Mutating a minibinder against a Burkholderiales lipoyl-binding domain-containing protein

The target is a lipoyl-binding domain-containing protein from Burkholderiales.

Target sequence: MPSIPFTVTGRVIEVLVKPGDAVAAGDAVMTIESMKMEIPLEAEVAGTVAEVLVAAGQDIVEGQNAVVLE

Starting binder sequence: SERDRFANRRLGYILQAALPLFSPESRKVLERAIEIIEKNPDRPFAEILHEVVKILKKEMPPGEFEEMVEILRVHFRSDEAMRESLRRVLREV

Predicted complex (target, then binder):
Amino acid sequence: MPSIPFTVTGRVIEVLVKPGDAVAAGDAVMTIESMKMEIPLEAEVAGTVAEVLVAAGQDIVEGQNAVVLE
Amino acid sequence: SERDRFANRRLGYILQAALPLFSPESRKVLERAIEIIEKNPDRPFAEILHEVVKILKKEMPPGEFEEMVEILRVHFRSDEAMRESLRRVLREV
């Protein structure tokens, strides 16, 4: 089952998906604050969201998984 | 390829998100770089990155150029191909 990992250390601003949602390649699944910038975290591949592993406001680190796809 | 499209999109939104951090003069340079990326979504990432970094180095004040490079380093660090492409381009420009 593919996962979408965080590419930077930062904090989750907003989660844009929930379990059961379909995502296409390039769709943003959440937005992150890092280096004073607001950056989307995008799905690289299409899939259906199985689980969201983080919540808005949560501190996160590079390499941590954000979303599991099925 | 799909990988090039993803990488080019990612480069584009990093530059877009970075715009408020830079001087008005540098924003114009960054906006032009963003336009190049958006008009060429399928070009090999290494080629687009080389063109973008070359423009930024030539036209941005050195301090702002170095700041933008550091932003790219941080954001590309977790993707081996993007990290390697940036490393190569920085040696060449």
């Amino acid at each position: 089952m593919p996962s979408i990992p965080f590419t930077v250390t930062g904090r989750v601003i907003e989660v844009l998906v929930k379990p059961g949602d379909a995502v296409a390649a390039g769709d943003a699944v959440m937005t992150i604050e890092s280096m004073k910038m607001e950056i989307p975290l995008e799905a690289e591949v299409a899939g259906t969201v199985a689980e969201v592993l983080v919540a808005a406001g949560q501190d996160i680190v590079e390499g941590q998984n954000a979303v599991v796809l099925e | 390829s799909e990988r090039d499209r993803f990488a080019n999109r990612r480069l584009g939104y990093i530059l877009q998100a970075a715009l408020p951090l830079f001087s008005p003069e540098s924003r114009k340079v960054l906006e032009r770089a963003i336009e190049i990326i958006e008009k060429n979504p399928d070009r090999p990432f290494a080629e687009i990155l080389h063109e973008v970094v070359k423009i930024l180095k030539k036209e941005m004040p050195p301090g702002e150029f170095e700041e933008m490079v550091e932003i790219l380093r941080v954001h590309f660090r977790s993707d081996e191909a993007m990290r390697e492409s940036l490393r190569r381009v920085l040696r060449e420009v």

All the structures and binding outcomes here are computed predictions, not measurements.

Step 1 is Ala17Met, in helix 1 of the binder, where the alanine rests against target Met37. With Ala17Met, predicted binding comes out far weaker than for the running best, which remains the starting design. The complex can no longer be modelled reliably, but a reasonable guess is that methionine is too long for the space.

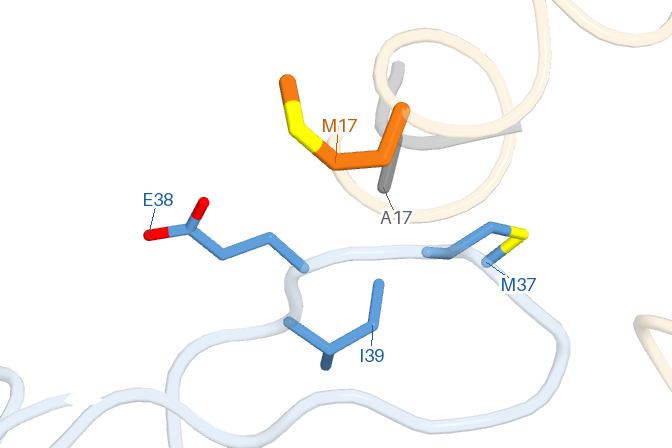
Ala17Met, with the old side chain in gray, the new one in orange, and target Met37, Glu38 and Ile39 in blue. Only one of the repeated predictions is pictured each time, with dashes for its possible hydrogen bonds; only those that persist from model to model count as bonds in the text.

Step 2 is Arg3Lys+Arg9Leu+Ala17His, all in helix 1. Arg3 forms a salt bridge with target Glu44, Arg9 pairs with target Glu42 and hydrogen-bonds to the target's Gly26 backbone, and Ala17 touches target Met37. Per the predictions, the combination appears to compromise binding severely. No dependable arrangement emerges. Crowding at position 17 could again contribute, as could losing the charge at position 9.

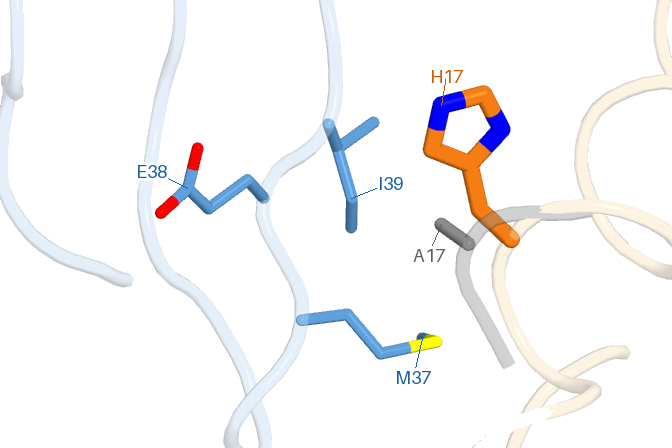
Ala17His beside target Met37, Glu38 and Ile39.

Step 3 is Phe6Trp+Arg77Glu. Phe6, in helix 1, lies against target Glu44, while Arg77, in helix 4, forms a salt bridge with target Glu62. Against the target, this variant is predicted to perform worse than the running best. Its placement is uncertain. Putting a negative charge near Glu62 probably causes repulsion, although the bulkier tryptophan may also matter.

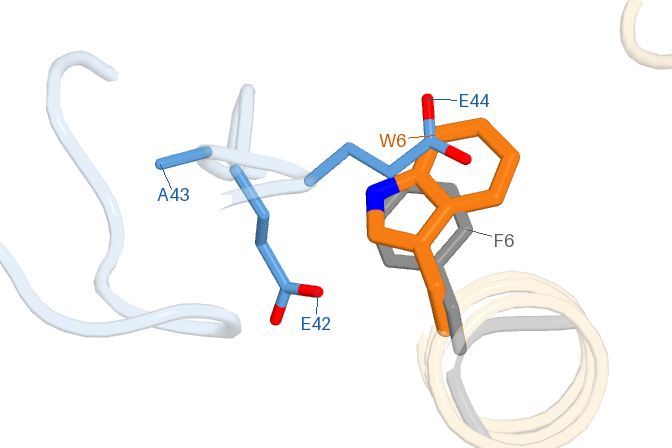
Phe6Trp beside target Glu42, Ala43 and Glu44.

Step 4 is Tyr13Phe, which removes the hydroxyl from a helix 1 ring lying against target Pro40 and Glu42. Following Tyr13Phe, modelled binding is essentially unaltered, and the starting design stays. Phenylalanine touches the same residues, which suggests that the hydroxyl adds little.

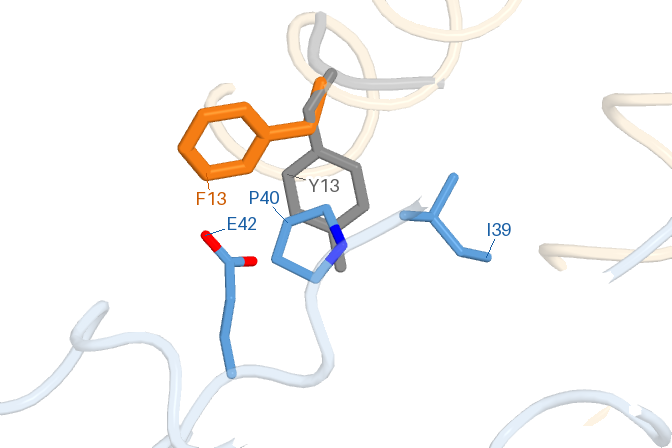
Tyr13Phe with target Ile39, Pro40 and Glu42.

Step 5 is Ala17Gly+Pro20Lys+His75Phe. In helix 1, Ala17 touches target Met37 and Pro20 has no consistent partner on the target. In helix 4, His75 sits against target Val8 and Met37. With this variant, binding is expected to increase relative to the running best, so all three mutations carry forward.

Phe75 keeps the histidine's contacts and adds target Met35 and Ile39, plausibly because a nonpolar ring suits this hydrophobic patch. Gly17 only grazes target Met37, Glu38 and Ile39, and Lys20 makes no lasting contact. The phenylalanine is the most visible explanation, but its share cannot be separated from the others.

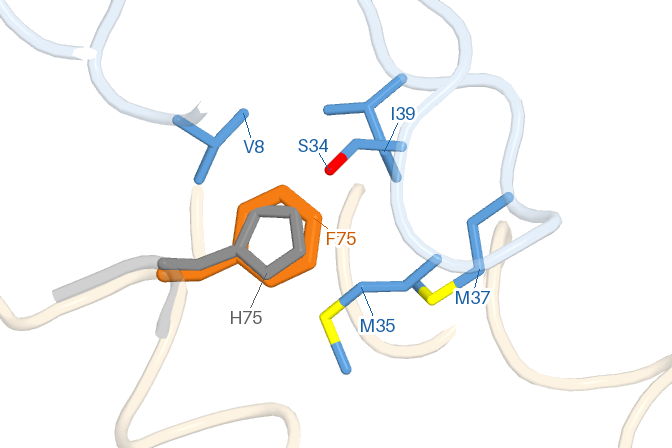
His75Phe among target Val8, Ser34, Met35, Met37 and Ile39.

Step 6 is Arg3Tyr+Arg77Lys. In the running best, Arg3 just brushes target Glu44, and Arg77 pairs with target Glu62. Compared with that design, the double mutant is predicted to bind more weakly. Tyr3 also brushes Glu44, while Lys77 hardly reaches Glu62. Elsewhere, Phe6 gains target Ala43 and Arg9 gains target Gly26, but Arg10 stops packing against target Thr7. Lysine may be a poor replacement for arginine's broad guanidinium group here, despite having the same charge.

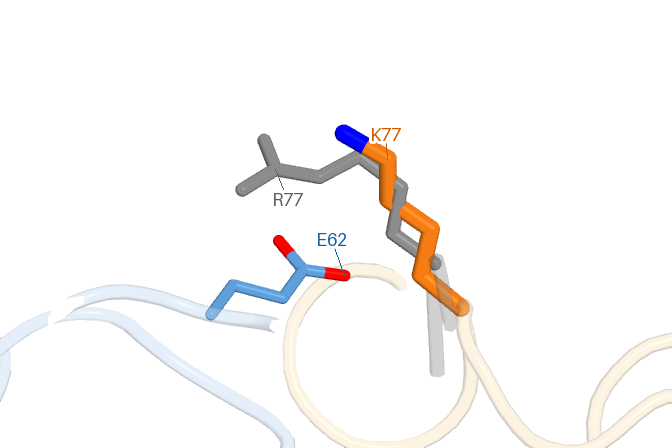
Arg77Lys opposite target Glu62.

Step 7 is Leu21Asn, at a helix 1 position that leans on target Met37. With Leu21Asn, computed binding comes out weaker than for the running best. Asparagine makes only glancing contact with target Met35, Lys36 and Met37, so the likely cost is lost hydrophobic packing.

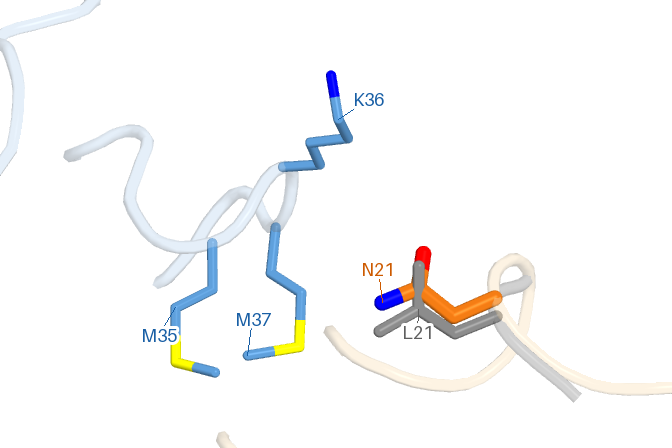
Leu21Asn near target Met35, Lys36 and Met37.

Step 8 is Leu21Met, replacing the same leucine against target Met37. In the modelling, Leu21Met appears to compromise binding. Methionine still touches Met37, so the contacts do not explain the drop. Leucine's branched, less flexible side chain may simply fit better.

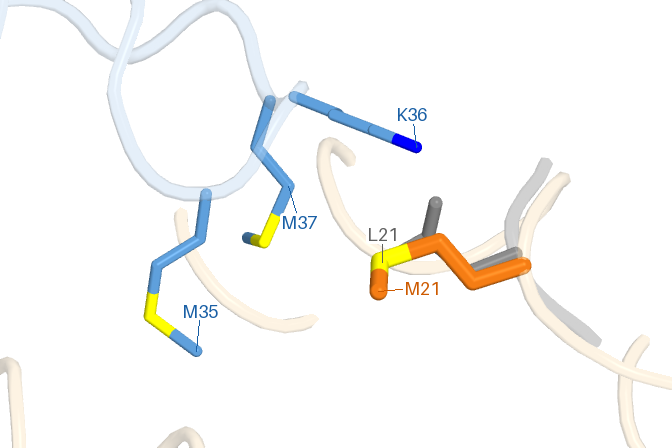
Leu21Met near target Met35, Lys36 and Met37.

Step 9 is Val74Leu, in helix 4, where valine meets target Met35. Against the target, the Val74Leu variant is predicted to perform worse than the running best. Leucine keeps that contact, leaving no obvious cause, though its extra length could be awkward to accommodate.

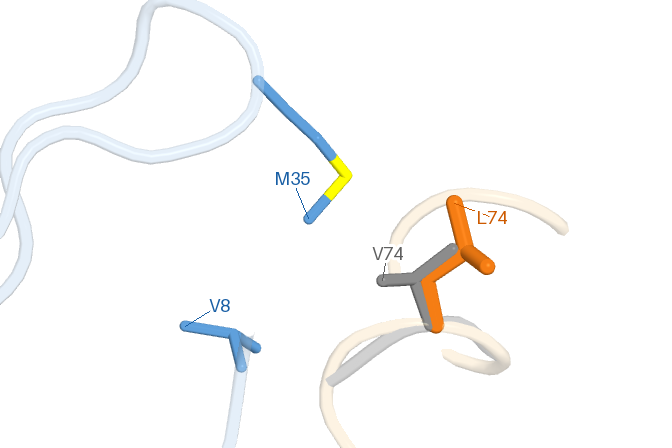
Val74Leu with target Val8 and Met35.

Step 10 is Arg3His+Phe6Val. Arg3 lightly touches target Glu44, and Phe6 rests against that same glutamate. Following these mutations, predicted binding is reduced. His3 has no stable contact, and Val6 meets target Ala25 instead of Glu44. Arg9 picks up target Gly26, while binder Asp79 comes close to the likewise negative Glu44. Both the missing aromatic surface and that repulsion could contribute.

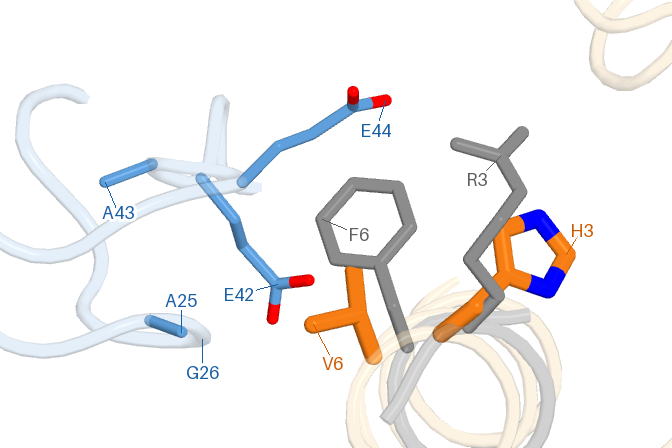
Arg3His+Phe6Val with target Ala25, Gly26, Glu42, Ala43 and Glu44.

Step 11 is Arg77Gln+Ser78Glu. Arg77 forms its salt bridge with target Glu62, and Ser78, in the adjoining loop, touches target Thr7 and Glu62. Once both are changed, binding is expected to decrease sharply relative to the running best. There is no trustworthy structure to inspect, but removing a positive charge and adding a negative one beside Glu62 probably turns attraction into repulsion.

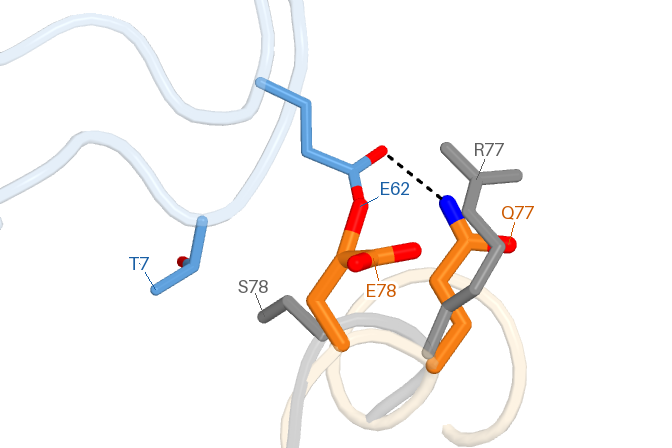
Arg77Gln+Ser78Glu near target Thr7 and Glu62.

Step 12 is Arg3Phe+Arg9Lys+Leu21Glu. Arg3 skims target Glu44, Arg9 lies against target Glu42, and Leu21 contacts target Met37. Set against the running best, the triple mutant's predicted binding is weaker. Phe3 still skims Glu44, Lys9 moves to target Gly26, and both Glu21 and binder Ala18 lose hold of Met37. Binder Glu2 and Phe6 gain target Ala25 and Ala43, respectively, and Arg10 forms a salt bridge with Glu42. A charge beside the hydrophobic patch may outweigh those gains.

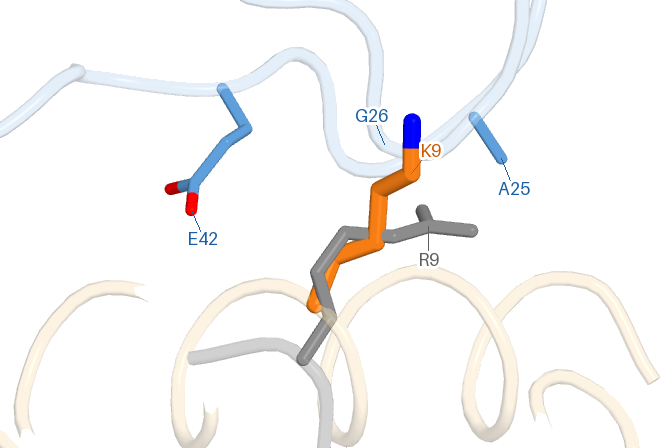
Arg9Lys with target Ala25, Gly26 and Glu42.

Step 13 is Ile14Met, at a helix 1 position in only marginal contact with target Met37 and Ile39. With Ile14Met, predicted binding comes out far weaker than for the running best. The binder cannot be placed with any certainty, and such light contacts do not account for so large a loss. Isoleucine might be supporting the binder's own fold.

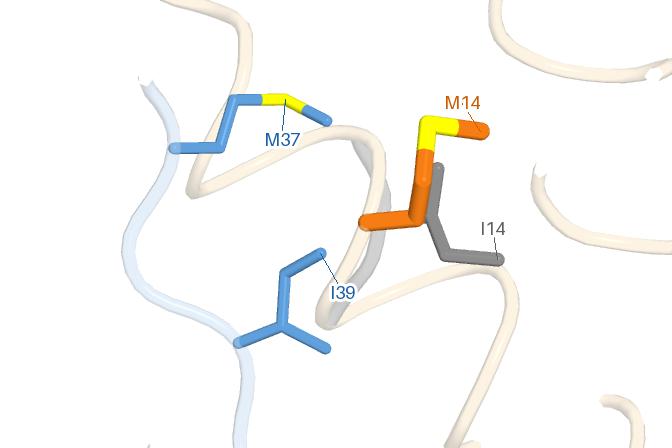
Ile14Met near target Met37 and Ile39.

Step 14 is Tyr13His+Arg43Met. Tyr13 lies against target Pro40 and Glu42, while Arg43, in a binder loop, has no regular target contact. Per the predictions, the pair appears to boost binding, and both mutations join the running best. His13 keeps Pro40 and hydrogen-bonds to Glu42, which also gains a salt bridge from binder Arg9. Met43 remains unengaged. Since phenylalanine is about neutral at position 13, a smaller ring with a well-placed donor is an appealing explanation, but Arg43Met may contribute too.

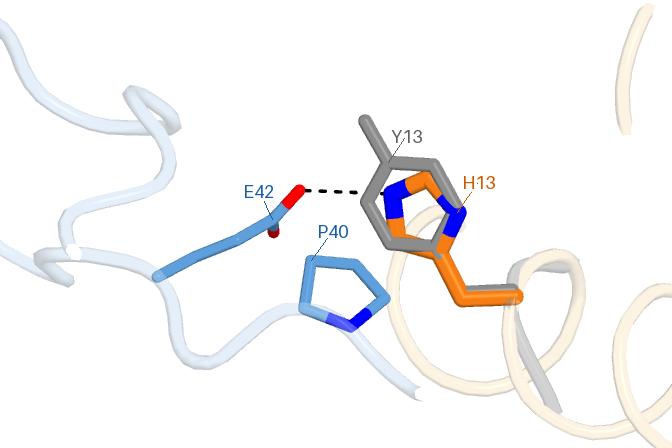
Tyr13His against target Pro40 and Glu42.

Step 15 is Arg9Lys alone. At this point Arg9 both packs against target Glu42 and forms a salt bridge with it. Against the target, the Arg9Lys variant is predicted to perform far better than the running best, and it takes over.

Lys9 settles against target Gly26. Binder Glu2 now touches target Ala25 and hydrogen-bonds to the backbone of target Ala46, and Phe6 gains target Ala43, although Arg10 loses its hydrogen bond to target Thr7. Lysine seems to let the start of helix 1 seat more closely. The same mutation appears in step 12, where its companions, or the different background, presumably hide the benefit.

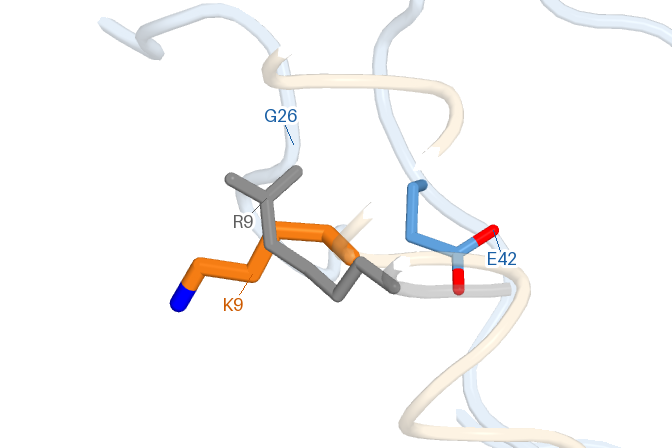
Arg9Lys with target Gly26 and Glu42.

Step 16 is Phe6Gln+Arg10Gln+Arg77Met. Phe6 now spans target Glu42, Ala43 and Glu44, while Arg10 in helix 1 and Arg77 in helix 4 form salt bridges with target Glu42 and Glu62, respectively. Following these mutations, computed binding is greatly reduced, and no well-defined complex results. Removing a ring and both positive charges probably leaves too little to hold this acidic surface, though the individual costs are unknown.

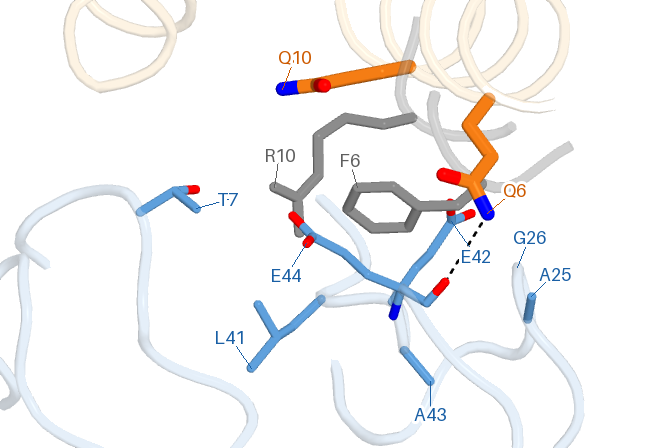
Phe6Gln+Arg10Gln with target Thr7, Ala25, Gly26 and Leu41 through Glu44.

Step 17 is Phe6Tyr+Ile71Val. Phe6 covers target Glu42, Ala43 and Glu44, and Ile71, in helix 4, touches target Met37. For this variant, binding is expected to decrease relative to the running best. Both new side chains keep their partners, but Arg10 trades its salt bridge with Glu42 for packing and a hydrogen bond with target Thr7. That trade, or valine's thinner coverage of Met37, may explain the loss.

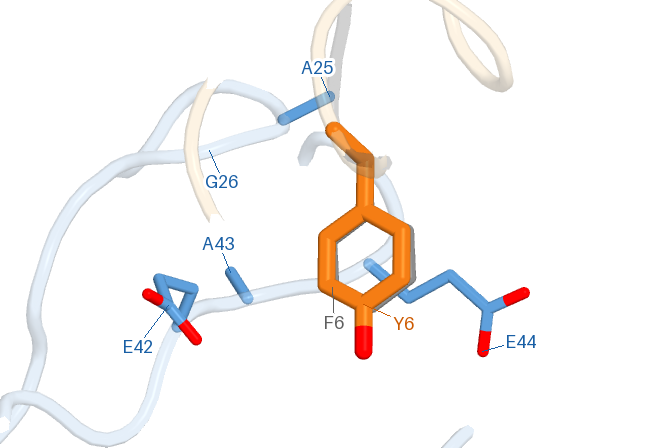
Phe6Tyr with target Ala25, Gly26, Glu42, Ala43 and Glu44.

The best design overall is the one from step 15, carrying Arg9Lys+Tyr13His+Ala17Gly+Pro20Lys+Arg43Met+His75Phe. It is predicted to bind far better than the starting design, and its interface is modelled with confidence.

Final binder sequence: SERDRFANKRLGHILQGALKLFSPESRKVLERAIEIIEKNPDMPFAEILHEVVKILKKEMPPGEFEEMVEILRVFFRSDEAMRESLRRVLREV

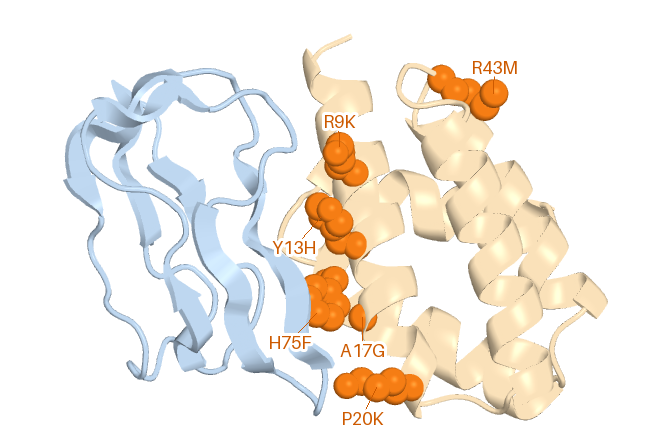
The final complex, with the target in pale blue, the binder in pale orange, and side chains that differ from the start as orange spheres.

The predictions favor a binder that covers the target's hydrophobic patch of Val8, Met35, Met37 and Ile39 with closely fitted nonpolar side chains. Binder Ala18, Leu21, Ile71, Val74 and Phe75 do that job, alongside a small residue at 17 and isoleucine at 14. Shape seems to matter as well as hydrophobicity, since methionine at 14, 17 or 21 and leucine at 74 each lower predicted binding.

For the target's glutamates, the predictions favor positive charges and hydrogen-bond donors: binder Arg3 at Glu44, Arg10 and His13 at Glu42, and Arg77 at Glu62. They also favor binder Phe6 lying along target Glu42 to Glu44. These preferences rest on combined mutations, whereas the advantage of lysine over arginine at binder position 9, against target Gly26, shows up on its own. The changes to avoid, by the same predictions, are bulk at binder position 17, polar or acidic side chains at 21, replacement of Phe6, and negative charge at 77 or 78, next to target Glu62.